# Nanobody design against a Spirochaetota flavodoxin-like protein

The target is a flavodoxin-like domain-containing protein from Spirochaetota.

Target sequence: MKKQIMFIFFLSCACLTAQKTAAVKILLAYEETPFKKALVAEITNQLLSKNTEISVIVHSADALEKINPADYTAVLISNSGVKAAVRPWVIFWLQKYSGNKNIILHTTQTGKWVPAVTVDSVTSASDIKNVKKTADELVKKIKKIYIPEQPAQTAP

Starting nanobody, numbered sequentially along the chain: QVQLVESGGGLVQAGGSLRLSCAASGNISDVNVYGWYRQTPGSQRELVATILRISGLPAGNTNYVDSVKGRFTISGDNAKNTVYLQMSSLKPEDTAVYYCNLYDFGSSEGGIKIYWGQGTQVTVSS

Folding the sequences together gives this model.
Amino acid sequence: MKKQIMFIFFLSCACLTAQKTAAVKILLAYEETPFKKALVAEITNQLLSKNTEISVIVHSADALEKINPADYTAVLISNSGVKAAVRPWVIFWLQKYSGNKNIILHTTQTGKWVPAVTVDSVTSASDIKNVKKTADELVKKIKKIYIPEQPAQTAP
Amino acid sequence: QVQLVESGGGLVQAGGSLRLSCAASGNISDVNVYGWYRQTPGSQRELVATILRISGLPAGNTNYVDSVKGRFTISGDNAKNTVYLQMSSLKPEDTAVYYCNLYDFGSSEGGIKIYWGQGTQVTVSS
């Protein structure tokens, strides 16, 4: 009985330690262009912390087909808009996981149009000068997924 | 492969300054994030500062943990593949082993590779 109590006590401590080391798992999947590589590097730069695991992949239809957004805390998909449209393989993937609320889409565009998607979405030009601004916006959306909204701090 | 070598640590009186260097060698890509971390015995490594590097561009955005903001400055020298941590107004609580870290975005498989240096001791006496 005393050995079983100590065993249970140690297991409880191990569970607390494991919870303290549990990571927020973030996937950054990007279409490989110089702008989008710089963008995901800046997003990584802003998200680095002891409790965050960041995975970065280059996406194509094959790479996204193997990705389940339920395996991550948050998923960013960054793609190129062509003829005022999100990439077809990205659209297919988004439709497959339409019930997931942890997906953020980024689309580069040269004209003014709005992606026809239901997920949280940001557009930008692909000028390197936009990296900081675009990253700031995307990081805010990513953190909102896993950082709880503050309890009401509303003024009276 | 990539190797990171820290230097510039040592013993310094409170209020003093030190400049740490991290020399990177090997096949380093055009986009990466350097970081400085520190660790005291019995604690996890703590992020201190990071800097984005993109070849051909000026030094990118920096981030700092609140406890060092205004006292520490991270900077880079792209020509030497070296990053620095200028530490000023040092306090006894800054005593730690300081590690250089690199997130390299040029993997042939489109992922990131993470490298760590061996560390350099900083000791701040009162």

All structures and binding effects described here are computed predictions, not measurements.

## Trial 1

The binder mutations are leucine 57 to serine in CDR2, with tyrosine 103 to tryptophan and phenylalanine 105 to methionine in CDR3. Predicted affinity for the target is greatly reduced, and the starting design stays.

Phe105 lies against target Lys37, Val40, Ala41, Thr44 and Val56, where a helix meets a strand. Methionine loses Lys37 and Thr44, suggesting that a flexible chain covers this patch less well than a ring. Trp103 keeps target Thr44 and Leu48 and adds target Ile54, while Ser57 gives up only a marginal contact.

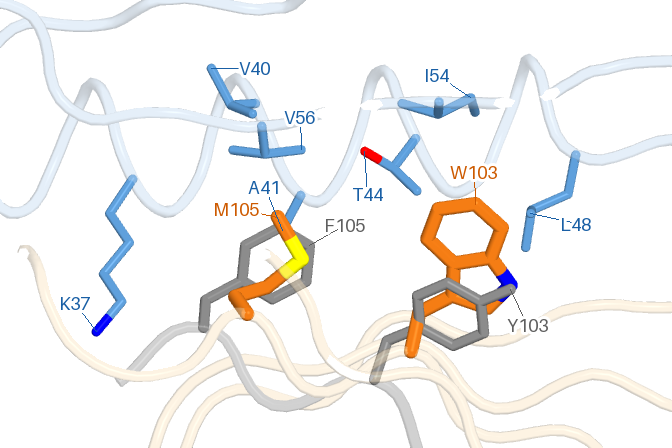
Phenylalanine 105 to methionine and tyrosine 103 to tryptophan near target Lys37, Thr44, Leu48 and Val56, with old side chains gray, new ones orange and target residues blue. Each close-up shows one of several predicted models, with close polar atoms joined by dashes; the text counts only contacts that most of the models share.

## Trial 2

Valine 31 changes to threonine in CDR1, and threonine 50 to lysine in CDR2. In simulations, this variant is predicted to bind far less favorably than the starting design and is discarded.

Binder residue 31 rests against target Lys37 either way. Thr50 hydrogen-bonds to target Asn45, whereas lysine only leans on it. A short hydroxyl side chain may suit this amide better than a long, charged one.

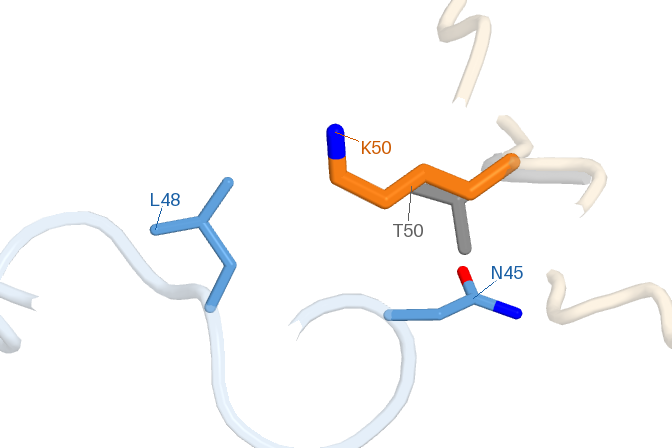
Threonine 50 to lysine, with target Asn45 and Leu48.

## Trial 3

This trial combines valine 31 to serine, tyrosine 103 to aspartate and, also in CDR3, glycine 110 to valine. The result is predicted to be a much looser binder and is not kept.

The variant cannot be placed reliably, so its contacts are unknown. Aspartate would put a charge where Tyr103 meets target Thr44 and Leu48. Valine might crowd the target strand around Val58, which Gly110 only skims.

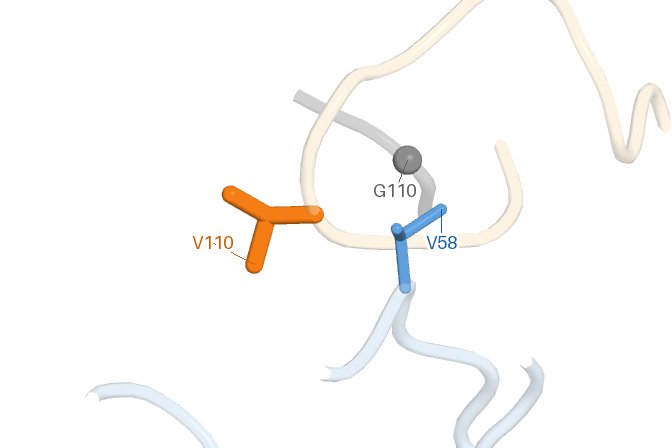
Glycine 110 to valine near target Val58, with the variant laid onto the earlier design's pose.

## Trial 4

After valine 33 to tyrosine in CDR1 and glycine 110 to tryptophan, predicted affinity falls sharply. Neither is retained.

No dependable binding arrangement emerges. Val33 sits against target Asn45 and Gly110 lies near the target strand, so either large ring could obstruct the fit.

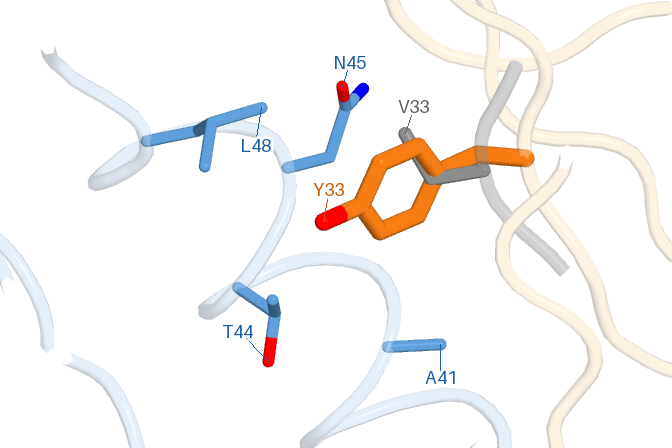
Valine 33 to tyrosine, with target Ala41, Thr44, Asn45 and Leu48.

## Trial 5

The mutations are valine 31 to methionine, isoleucine 51 to tyrosine in CDR2, and phenylalanine 105 to tyrosine. The modelled variant binds far less favorably than the starting design, which stands.

Its position on the target is uncertain. All three side chains grow: Met31 where valine meets target Lys37, Tyr51 near target Asn45, and Tyr105 by a hydroxyl that may suit the largely nonpolar Phe105 site poorly.

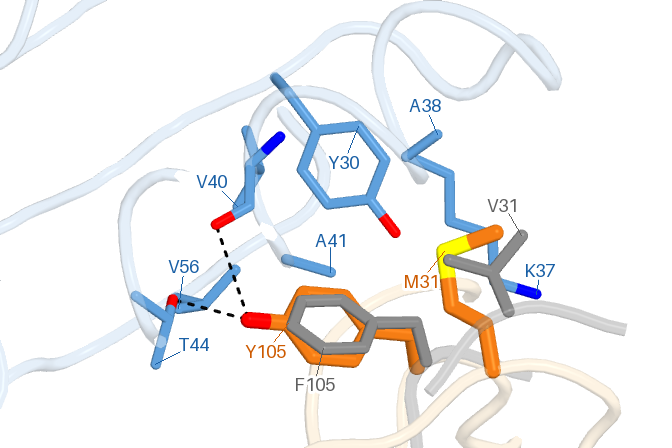
Phenylalanine 105 to tyrosine and valine 31 to methionine, with target residues including Lys37, Val40, Ala41 and Val56.

## Trial 6

Isoleucine 54 to leucine in CDR2, together with glycine 110 to serine, is expected to make the binder looser. Both are dropped.

Binder Leu54 retains the contact with target Ala38, Ser110 loses a faint approach to the target strand, and binder Gly106 gains a backbone hydrogen bond to target Lys37. These changes do not clearly explain the decline.

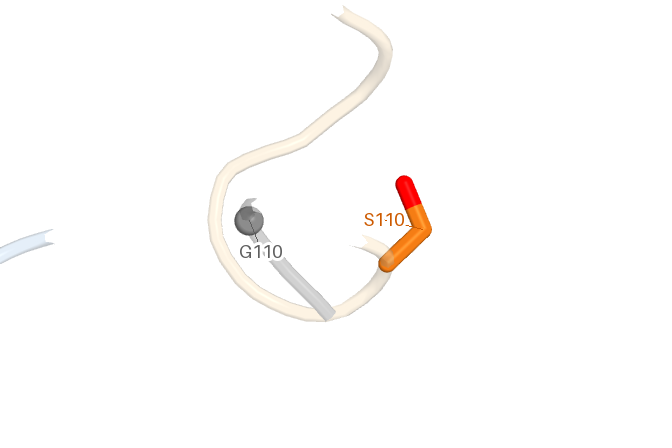
Glycine 110 to serine, with the old binder laid onto the new pose and no target residue close enough to draw.

## Trial 7

Arginine 53 changes to leucine in CDR2, and isoleucine 112 to leucine in CDR3. Predicted affinity improves, making this the best design so far.

Residue 53 has no lasting target contact in either form, and residue 112 stays against target Val56. Elsewhere, binder Val33 gains target Ala41, while binder Thr50 and Leu52 add contacts with target Asn45. The salt bridge from binder Asp30 to target Lys37 disappears, as does the contact of binder Ile54 with target Ala38. The gain may reflect better seating on the helix, but neither mutation is isolated.

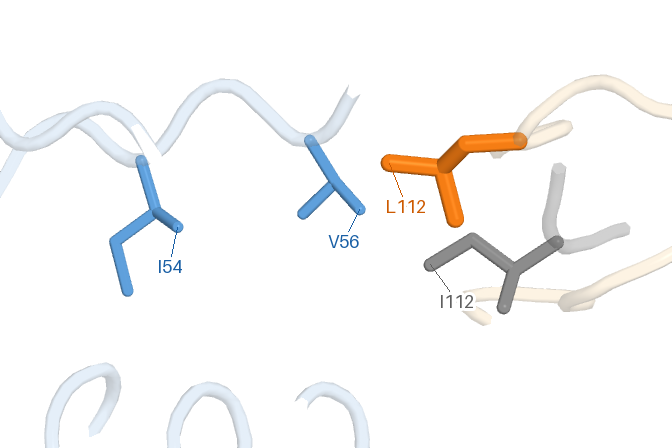
Isoleucine 112 to leucine, with target Ile54 and Val56.

## Trial 8

CDR3 receives tyrosine 103 to leucine, serine 108 to glycine and glutamate 109 to proline. This variant is predicted to bind more favorably than the best design so far and replaces it.

The binder shifts, and Leu103 keeps target Leu48 but releases Thr44. Residues 108 and 109 previously made no stable contact. Now Gly108 forms a backbone hydrogen bond to target Glu32, and Pro109 just reaches target Val58. Binder Ser107 also hydrogen-bonds to target Lys37. Flexible glycine beside rigid proline may favor a turn that fits this surface.

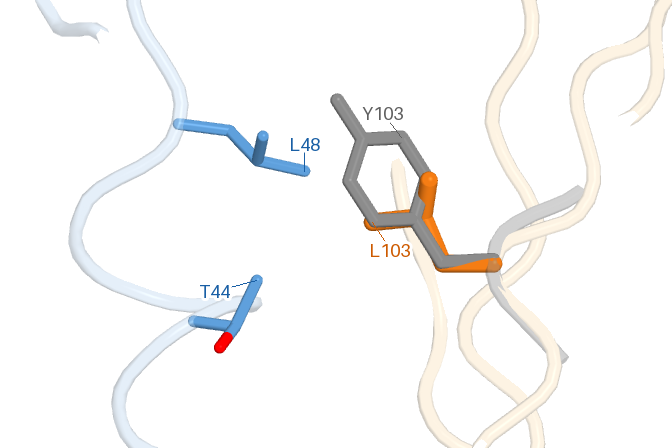
Tyrosine 103 to leucine, with target Thr44 and Leu48.

## Trial 9

The CDR3 mutations are phenylalanine 105 to isoleucine, glycine 106 to leucine and leucine 112 to phenylalanine. They are expected to make the binder much looser, so the trial 8 design remains.

Ile105 loses target Val40, Thr44 and Val56, and Leu106 lacks glycine's backbone hydrogen bond to target Lys37. Phe112 extends along target Ile54, Ser55 and Val56, but the binder moves, and its Leu47 and Thr50 leave target Leu48. Isoleucine may be too short to span the helix and strand.

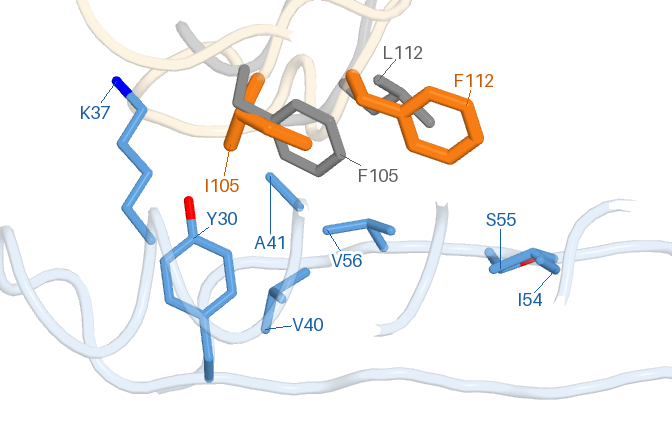
Phenylalanine 105 to isoleucine and leucine 112 to phenylalanine, with target residues including Lys37, Val40, Ile54 and Val56.

## Trial 10

This trial combines threonine 50 to valine, alanine 59 to glycine in CDR2, and phenylalanine 105 to isoleucine. Computed affinity is greatly reduced, and none is carried forward.

The complex cannot be modelled with confidence. Valine lacks the hydroxyl with which Thr50 can bond to target Asn45, and the ring at binder position 105 is again absent. Ala59 had only grazed target Glu42.

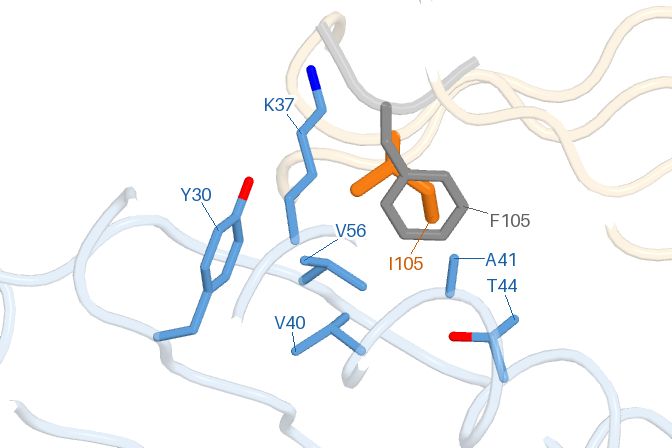
Phenylalanine 105 to isoleucine, with target residues including Lys37, Val40, Thr44 and Val56.

## Trial 11

With alanine 59 to methionine, glycine 106 to proline and serine 107 to tyrosine, the modelled variant binds about as favorably as the best design so far. The mutations are not adopted.

Binder residues 106 and 107 lose their hydrogen bonds to target Lys37. In the shifted complex, Tyr107 lies against target Glu32 and Lys37, Met59 reaches target Ile128, and binder Asp30 regains its salt bridge. These gains may offset the losses.

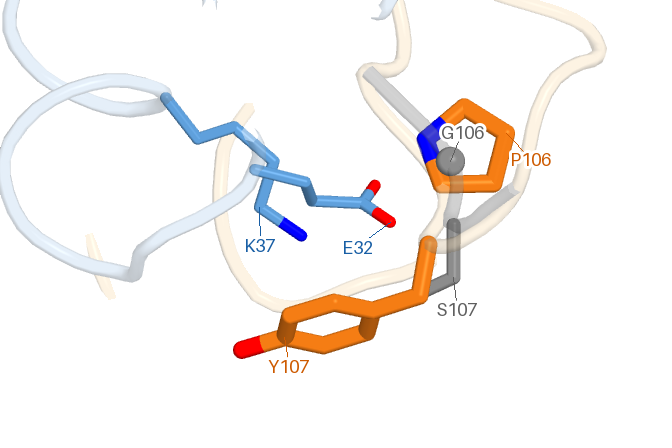
Serine 107 to tyrosine and glycine 106 to proline, with target Glu32 and Lys37.

## Trial 12

Valine 33 to threonine with glycine 106 to tyrosine is predicted to give a much looser binder. The pair is discarded.

The more polar Thr33 keeps target Asn45 but loses Ala41, and Tyr106 gives up the backbone bond to target Lys37. The binder repositions, breaking hydrogen bonds from its Asn61, Asn63 and Gly108 to target Glu42, Asn45 and Glu32, respectively. Since trial 11 tolerates losing the Gly106 bond, this wider disruption may matter more.

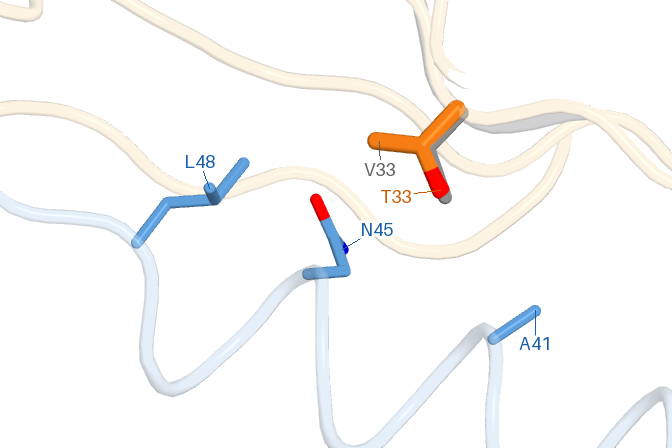
Valine 33 to threonine, with target Ala41, Asn45 and Leu48.

## Trial 13

After leucine 57 to glutamine and glycine 110 to aspartate, predicted affinity is essentially unchanged. The trial 8 design stays.

Neither position holds a persistent target contact before or after, which may explain why polar side chains are tolerated. As the binder shifts, its Asn61 gains a hydrogen bond to target Glu42 and its Ser107 loses the one to target Lys37.

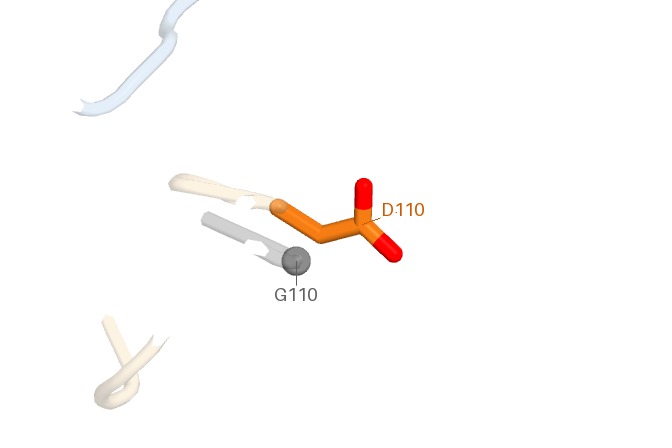
Glycine 110 to aspartate, with no target residue close enough to draw.

## Trial 14

The mutations are isoleucine 51 to glutamine and serine 107 to tyrosine. In simulations, the variant is predicted to bind less favorably than the best design so far and is set aside.

Residue 51 remains only marginally in contact with target Asn45. Tyr107 trades a hydrogen bond to target Lys37 for side-chain packing, and binder Val33 slips off target Ala41. Tyr107 also appears in the neutral trial 11, so its effect may depend on context, or Gln51 may be responsible.

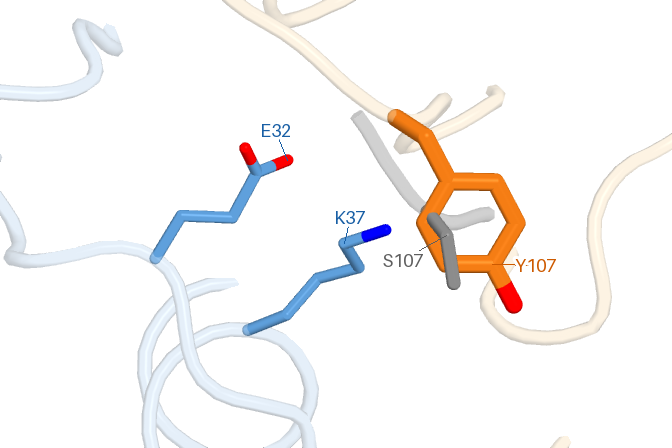
Serine 107 to tyrosine, with target Glu32 and Lys37.

## Trial 15

Glycine 110 to aspartate with glycine 111 to proline, both in CDR3, is expected to make the binder tighter. Both are kept.

Gly111 only brushes target Val56, whereas the proline ring settles against target Tyr30, Val56, Ile57 and Val58. The binder shifts, and its Pro109 forms a backbone-to-backbone hydrogen bond with target Val58, although Ser107 loses its bond to target Lys37. Asp110 makes only light contact with the target's N-terminus and Ile57. Given the neutral trial 13, which also contains Asp110, proline is the likelier contributor, perhaps by stiffening the loop and covering nonpolar surface.

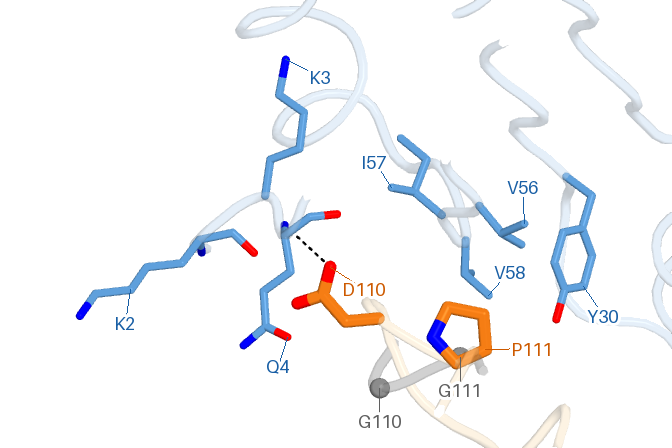
Glycine 111 to proline and glycine 110 to aspartate, with target Lys2, Lys3, Gln4, Tyr30, Val56, Ile57 and Val58.

## Final design

The trial 15 design is the best overall. It carries the mutations from trials 7, 8 and 15, has a confidently modelled interface, and is predicted to bind far better than the starting design.

Final sequence: QVQLVESGGGLVQAGGSLRLSCAASGNISDVNVYGWYRQTPGSQRELVATILLISGLPAGNTNYVDSVKGRFTISGDNAKNTVYLQMSSLKPEDTAVYYCNLLDFGSGPDPLKIYWGQGTQVTVSS

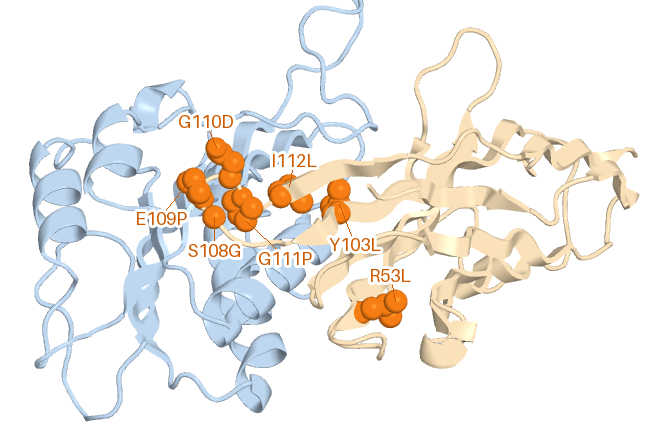
The final complex, with the target pale blue, the binder pale orange and side chains that differ from the start as orange spheres.

## What the predictions favor

The predictions favor a binder that covers the target helix from Lys37 to Asn45 and the neighboring strand at Val56 to Val58. Binder Phe105 spans the two, and every variant replacing it fares far worse, though always alongside other mutations. Compact nonpolar side chains suit the surrounding surface: binder Val31 on target Lys37, Val33 on Ala41 and Asn45, Leu47 and Leu103 on Leu48, and Pro111 and Leu112 on the strand.

Target Asn45 favors small polar partners, supplied by binder Thr50 and framework Asn61 and Asn63. In CDR3, glycines and prolines accompany backbone hydrogen bonds from binder Gly106, Gly108 and Pro109 to target Lys37, Glu32 and Val58, respectively. The salt bridge from binder Asp30 appears dispensable.

Combined mutations leave individual effects uncertain, but the predictions argue against removing the ring at binder position 105 or the hydroxyl at 50. They also disfavor a charge at 103, bulky or polar replacements at 33, leucine or tyrosine at 106, and valine or tryptophan at 110.